Mutating a minibinder against a hemerythrin-like domain

The starting design is a 76-residue helical minibinder: MSEFDFLSPEERERAEKLVDEYFGELAEKLEKMKGRKVPRSLIRRLIYEAVFASGDDPEKVLKYLMENYSELIEDD

Its target is a hemerythrin-like domain-containing protein from the Cyanobacteriota/Melainabacteria group: MGENAQGDAHVVDMLRADHGQIRELLSRLEMADKAEQDRVLADLFLDLRIFSVLEQQFFYPSLSPIVDEKQILELGKELYFMLTLMLELESTYASEEPLQTTLAQLRVCFDQHVTKDEGLFKQMERWAVDCRSQLSIVADKMEVYRVELKQKLCRNFKAQCQNSFAPPALVHRRCA

Predicted structure:
Amino acid sequence: MGENAQGDAHVVDMLRADHGQIRELLSRLEMADKAEQDRVLADLFLDLRIFSVLEQQFFYPSLSPIVDEKQILELGKELYFMLTLMLELESTYASEEPLQTTLAQLRVCFDQHVTKDEGLFKQMERWAVDCRSQLSIVADKMEVYRVELKQKLCRNFKAQCQNSFAPPALVHRRCA
Amino acid sequence: MSEFDFLSPEERERAEKLVDEYFGELAEKLEKMKGRKVPRSLIRRLIYEAVFASGDDPEKVLKYLMENYSELIEDD
């Protein structure tokens, strides 16, 4: 509980962990052979979808006192664009050439997004001291919703498996 | 589609209304930018993803994306 008195740091720490996990998956996908690509794509898509929801529905709205609506919409646009690239990867992965081009676009877009998130973290530092309890509540809600989203997405996948065999890449250890 | 079976009936109905309203424009913009046809199922999934990701206001995200989509692919 004493470490949780860093509620503002908790939101930032969670999102930085997400940044690191997604960058790791991007790096693994860039180096993966064909046997591994499906698993890494499924992991990346799951993490990116959850990350997008957490930022769009919890984190960015909590910043409304210091970030105007247009800036929040720009960040949401970036997240949505990255998801469109993920869907392209998923639907056209049979051709190696489109996969590498789309993956390069996704890497650049994600790195730029991380830079913008880090700028927001710096803007929060002074403000967060004054709003610590509110940010702690946001962090708690994000963690609860992350668990719910992961269960929902994995439950939907398990239902598909029960009615037919699912690709191994979609049966993911993260559901456990 | 099956990937979105966890959405409520109301959310799926909302997504289908947005498909009716925005499918044509989104498809046109994506196909111009890609220089090729984009599968119908991908266009529909993009709209469903907006409902999933945006919560209470997916229409605002879709409108903003369609107004500025070409700018997103220029990363310099």
């Amino acid at each position: 509980m004493g470490e949780n008195a860093q509620g503002d740091a908790h939101v930032v720490d969670m999102l930085r962990a997400d940044h690191g996990q997604i960058r790791e998956l991007l790096s693994r996908l860039e180096m993966a052979d064909k046997a591994e690509q499906d698993r890494v794509l499924a992991d990346l898509f799951l993490d990116l979808r959850i990350f997008s929801v957490l930022e769009q529905q919890f984190f960015y709205p909590s910043l409304s006192p210091i970030v105007d609506e247009k800036q929040i919409l720009e960040l949401g646009k970036e997240l949505y664009f990255m998801l469109t690239l993920m869907l392209e990867l998923e639907s056209t992965y049979a051709s190696e050439e489109p996969l590498q081009t789309t993956l390069a676009q996704l890497r650049v877009c994600f790195d730029q997004h991380v830079t913008k998130d880090e700028g927001l973290f710096k803007q929060m530092e002074r403000w967060a001291v004054d709003c610590r309890s509110q940010l702690s509540i946001v962090a708690d809600k994000m963690e609860v919703y992350r668990v719910e989203l992961k269960q929902k997405l994995c439950r939907n996948f398990k239902a598909q498996c029960q009615n037919s065999f699912a690709p191994p890449a979609l049966v993911h250890r993260r559901c456990a | 589609m099956s990937e979105f079976d966890f959405l409520s009936p109301e959310e799926r109905e909302r997504a289908e209304k947005l498909v009716d309203e925005y499918f044509g424009e989104l498809a046109e913009k994506l196909e111009k930018m890609k220089g090729r046809k984009v599968p119908r199922s991908l266009i529909r999934r993009l709209i469903y993803e907006a409902v999933f990701a945006s919560g209470d206001d997916p229409e605002k995200v879709l409108k903003y994306l369609m107004e500025n989509y070409s700018e997103l692919i220029e990363d310099d």

All structures and outcomes here are computed predictions, plausible but untested by experiment.

The binder's helix 2 lies across the target's helices, touching target Y80 and L87 and forming salt bridges with target R49 and E90. Helix 3 covers target L73, K77, Y80 and F81. Helix 1 adds a salt bridge to target E88, and the N-terminal loop reaches target K152, L153 and N156.

Mutations are always in the binder, and target residues are marked as such. Each variant is built from and compared with the parent, the best design so far.

1. Problem: K34 in helix 1 forms a salt bridge with target E88, and L42 in helix 2 rests against target L87. Is K34I+L42A predicted to strengthen, weaken or preserve binding? Solution: Weaken it greatly, by this estimate, so the parent stays. The variant cannot be placed reliably on the target. Losing the charge pair, the hydrophobic contact or both could be responsible.

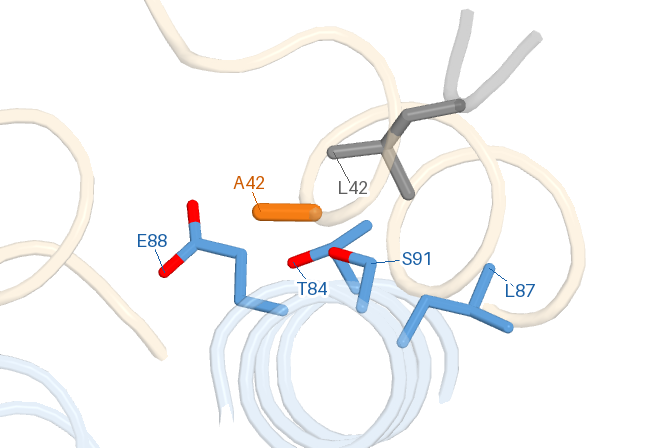
L42A, overlaid on the parent's pose near target T84, L87, E88 and S91, with the old side chain gray, the new orange and target residues blue. Throughout, dashed lines are the polar contacts of just the one model drawn; some don't hold up in repeat predictions, and the text doesn't count them.

2. Problem: L46 in helix 2 touches target T84 and L87 and has a backbone hydrogen bond to target Y80; N68 in helix 3 has no lasting contact. Is L46Q+N68D modelled as affinity-enhancing, affinity-reducing or affinity-neutral? Solution: Affinity-neutral in the model, and it is not kept. Q46 still touches target T84 and L87, and D68 forms a salt bridge with target K77. Hydrogen bonds to target Y80 and E74 disappear, perhaps offsetting that gain.

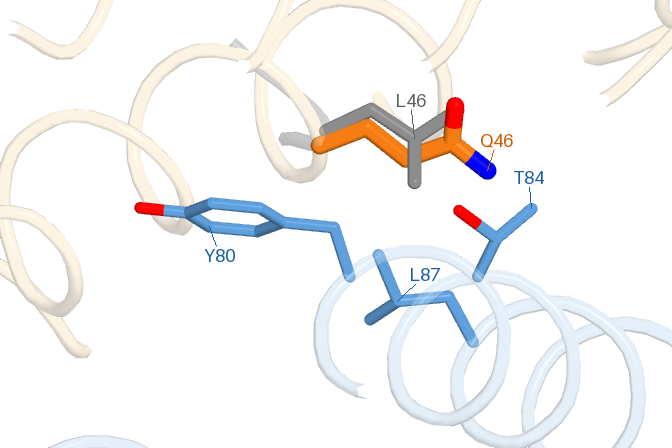
L46Q beside target Y80, T84 and L87.

3. Problem: Binder E49 in helix 2 forms a salt bridge with target R49. Briefly: E49D and predicted binding? Solution: Impairs it, and E49 stays. No dependable pose emerges. Aspartate keeps the charge but is one carbon shorter, so it may not reach the arginine.

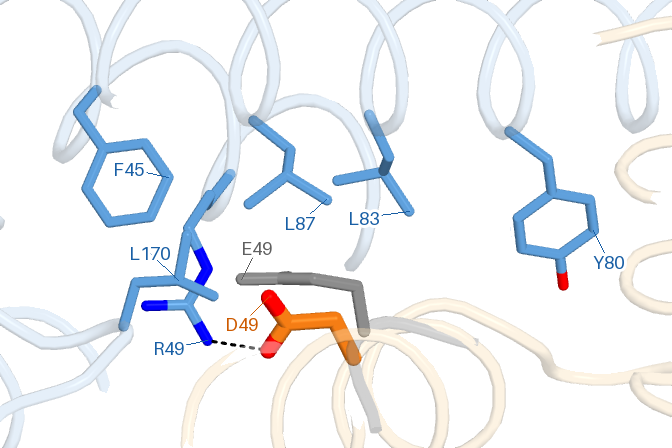
E49D among target F45, R49, Y80, L83 and L87.

4. Problem: L46 lies against target T84 and L87. How is the L46W variant predicted to fare compared with the parent? Solution: About equally, so leucine remains. W46 keeps the old contacts and reaches target E88, while small gains and losses occur elsewhere. The site seems to have room for a large ring without rewarding it.

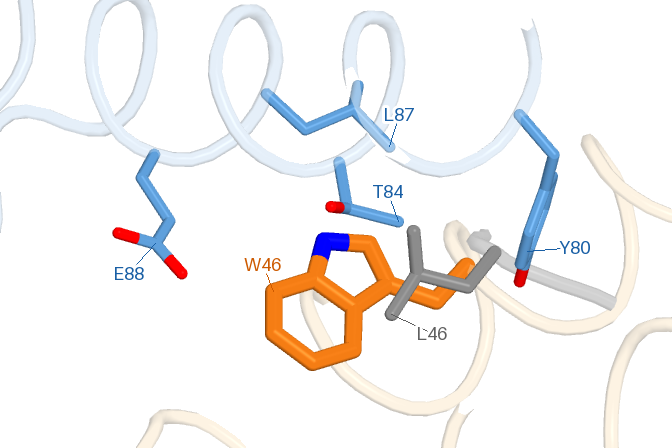
L46W with target Y80, T84, L87 and E88.

5. Problem: A50 in helix 2 touches target Y80. What is the expected effect of A50I on binding? Solution: It is expected to enhance binding greatly, and becomes the parent. I50 meets the same tyrosine, probably covering more of its ring with hydrophobic surface. Binder M33 gains contact with target F81, and binder K34 and L42 settle against target E88, although binder L46 loosens its hold.

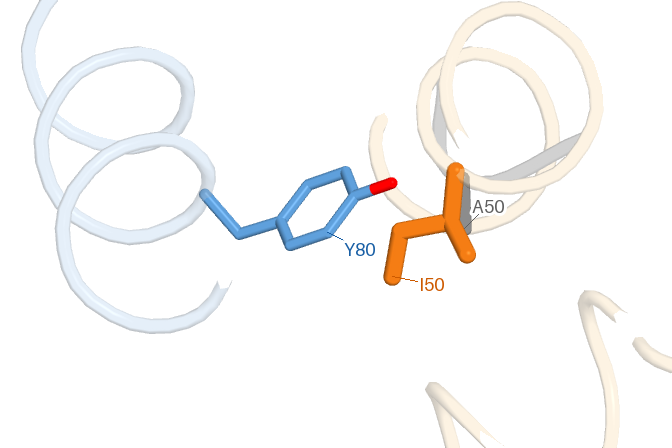
A50I next to target Y80.

6. Problem: S2 in the N-terminal loop grazes target N156, and V61 in helix 3 touches target Y80. Is S2P+V61Q estimated to strengthen, weaken or preserve binding? Solution: Strengthen it, by this estimate, and both mutations carry forward. Q61 lies against target L73, G76 and Y80 and hydrogen-bonds to the backbone of target L73. Binder S54 gains a hydrogen bond to target Y80, while P2 remains peripheral. The glutamine amide is a plausible cause, but neither mutation is tested alone.

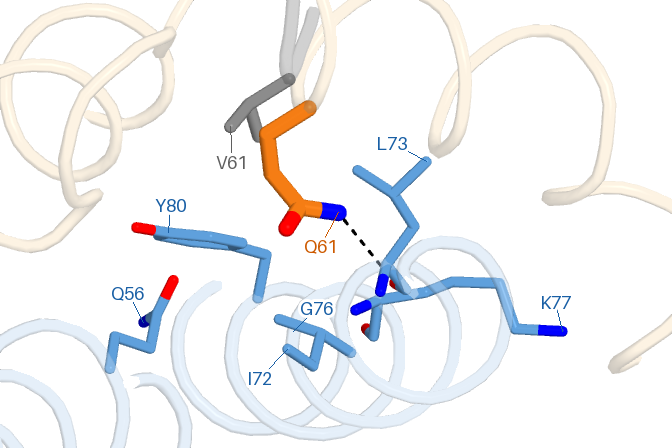
V61Q near target L73, G76, K77 and Y80.

7. Problem: F6 in the N-terminal loop sits against target K152 and L153, while L46 now only brushes target Y80, T84 and L87. Is F6W+L46F computed to be affinity-enhancing, affinity-reducing or affinity-neutral? Solution: Affinity-reducing, as computed, and it is dropped. F46 engages those three neighbours more fully, but W6 loses target K152, and binder E49 has less contact with target R49. Either larger ring could be disturbing the fit.

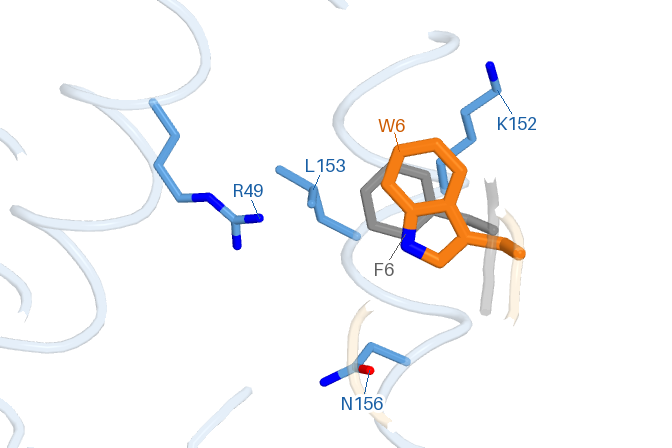
F6W with target R49, K152, L153 and N156.

8. Problem: N68 in helix 3 makes only glancing contact with target K77. In brief, what does N68A do to predicted binding? Solution: Improves it, and A68 joins the parent. Alanine nestles against target K77, and binder L65 gains contact with target F81. A small, helix-favoring side chain may fit the lysine's hydrocarbon stem better.

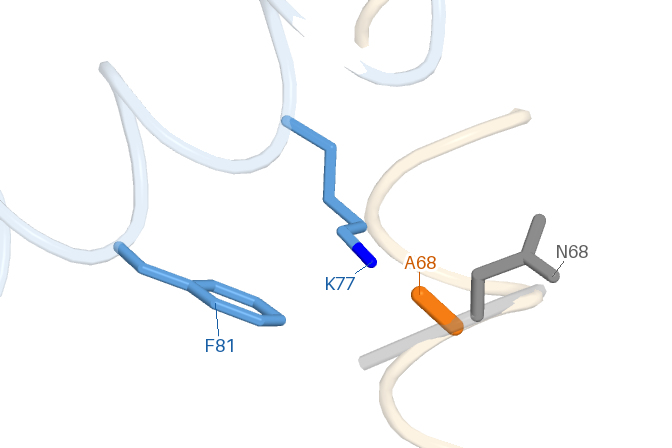
N68A beside target K77 and F81.

9. Problem: P9 in helix 1 has no regular contact with the target. How does P9E fare against the parent in the model? Solution: About equally, and it is not kept. The glutamate also finds no partner, as suits a position outside the interface, though the N-terminal loop gains some contact with target N156.

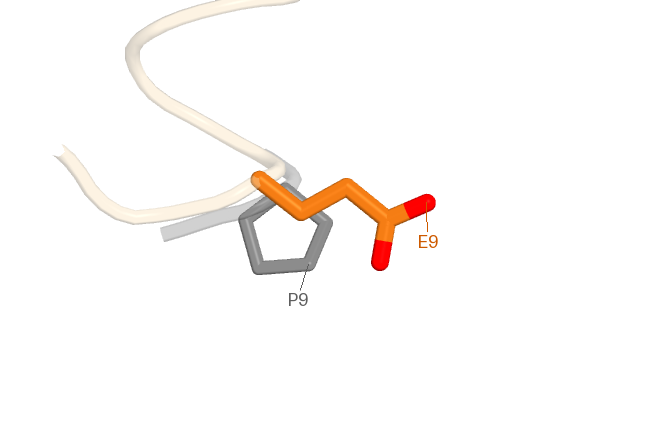
P9E, with no target residue near enough to draw.

10. Problem: P39, in the loop before helix 2, has no lasting target contact. What effect is P39L expected to have on binding? Solution: It is expected to diminish binding, so proline stays. L39 just brushes target S91. Other contacts come and go, with binder S54 losing its backbone hydrogen bond to target Q57. The contacts give no clear explanation; proline's rigidity may help position helix 2.

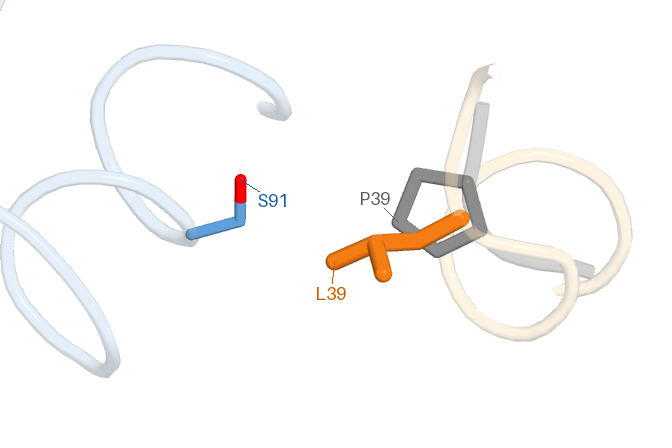
P39L near target S91.

11. Problem: A53 in helix 2 touches target V53 and Y80 and has a backbone hydrogen bond to target Q57. Is A53Y predicted to strengthen, weaken or preserve binding? Solution: Weaken it sharply, by this estimate, and the parent stands. Y53 hydrogen-bonds to target R49 and reaches target L83, but binder E49, F52 and S54 all lose contacts. The ring probably crowds a tight site and displaces its neighbours.

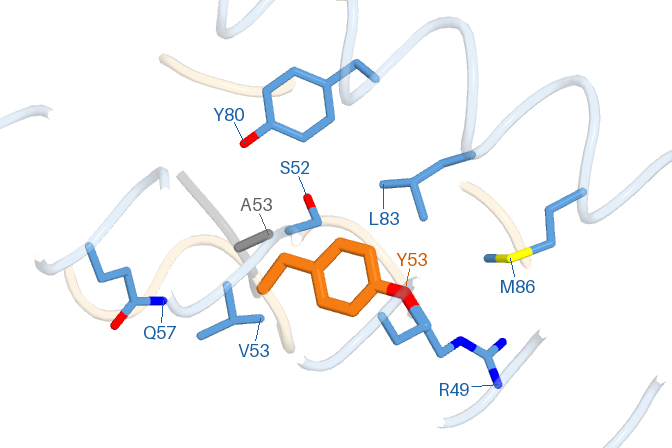
A53Y among target R49, V53, Q57, Y80 and L83.

12. Problem: F4 in the N-terminal loop grazes target R49, and binder A53 contacts target V53, Q57 and Y80. Would the model class F4Y+A53G as affinity-enhancing, affinity-reducing or affinity-neutral? Solution: Affinity-enhancing, as modelled, and both mutations are kept. G53 retains the backbone bond to target Q57. Y4 only skims target R49 and N156, but binder P2, E3 and F6 gain contacts with target N156. Glycine may allow a closer approach, or tyrosine may reposition the loop; their effects are not separated.

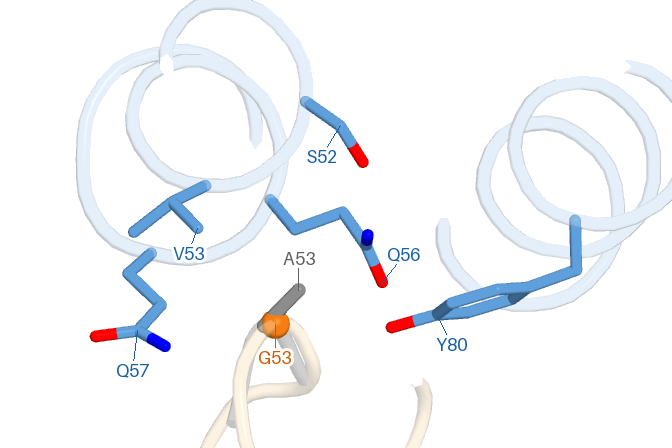
A53G with target S52, V53, Q56, Q57 and Y80.

13. Problem: L42 touches target L87 and E88, and binder Q61 hydrogen-bonds to the backbone of target L73. Briefly: L42I+Q61Y and predicted binding? Solution: Impairs it severely, and neither is kept. Both new side chains retain their neighbours, and I42 adds target S91. However, the hydrogen bond from position 61 vanishes, as do those from binder S54 to target Q57 and Y80. These polar losses may explain the result, though L42I could contribute.

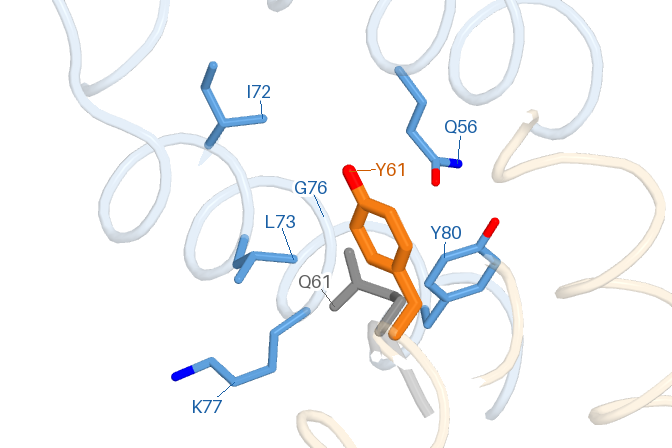
Q61Y near target L73, G76, K77 and Y80.

14. Problem: K34 lies along target E88 and forms a salt bridge with it. How is K34V predicted to fare relative to the parent? Solution: Far worse, so lysine stays. V34 touches target F81 instead, and backbone hydrogen bonds to target Q57 and N156 are lost. A short hydrophobic side chain apparently cannot replace the charge pair, consistent with variant 1.

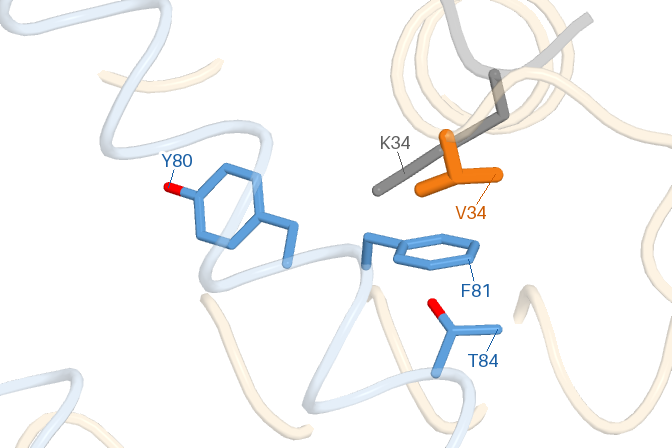
K34V, with the parent overlaid on the variant's pose, near target Y80, F81 and T84.

15. Problem: L46 has only light contact with target Y80, T84 and L87. What is the expected effect of L46A on binding? Solution: It is expected to diminish binding greatly, and is dropped. A46 touches target T84 and the binder shifts, separating its F6 from target L153 and its L42 from target L87. Leucine may act as a spacer, a role that glutamine and tryptophan seemingly could fill in the starting design.

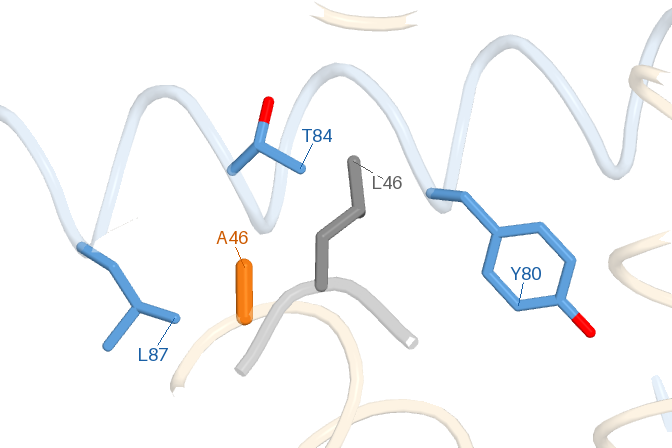
L46A beside target Y80, T84 and L87.

The best design is variant 12, which carries S2P+F4Y+A50I+A53G+V61Q+N68A. It is predicted to bind far better than the start, with a confidently modelled interface.

Final sequence: MPEYDFLSPEERERAEKLVDEYFGELAEKLEKMKGRKVPRSLIRRLIYEIVFGSGDDPEKQLKYLMEAYSELIEDD

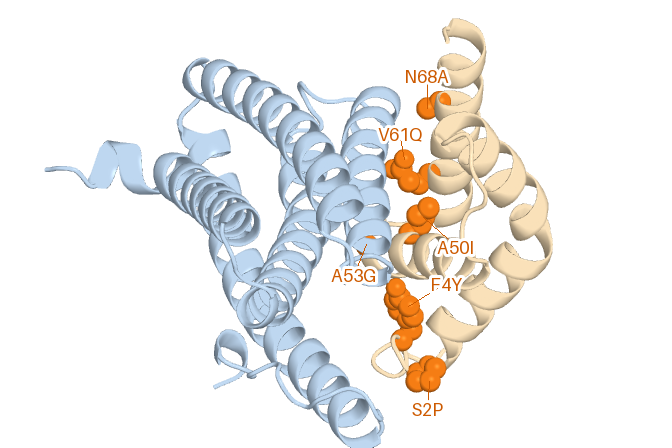
The final complex, with the target pale blue, the binder pale orange and side chains that differ from the start as orange spheres.

The predictions favor a binder that covers target Y80 and F81 with hydrophobic side chains. Isoleucine at binder position 50 is the clearest single gain, alongside contacts from L65, Y69 and L72. Binder F6 and F52 cover a second patch around target L153. Long charged side chains flank the central patch, notably binder K34 for target E88 and binder E49 for target R49.

Small residues are favored where the helices come close: alanine at binder position 68, and glycine or alanine at 53. Glutamine at 61 supplies a hydrogen bond to the target's backbone, though both Q61 and G53 are supported only by paired mutations.

The predictions argue against removing the charge at binder position 34, shortening E49, shrinking L46 to alanine, replacing P39 with leucine or putting a large ring at 53. They also disfavor the pairs F6W+L46F and L42I+Q61Y. Added bulk appears useful only where it leaves the surrounding fit largely intact.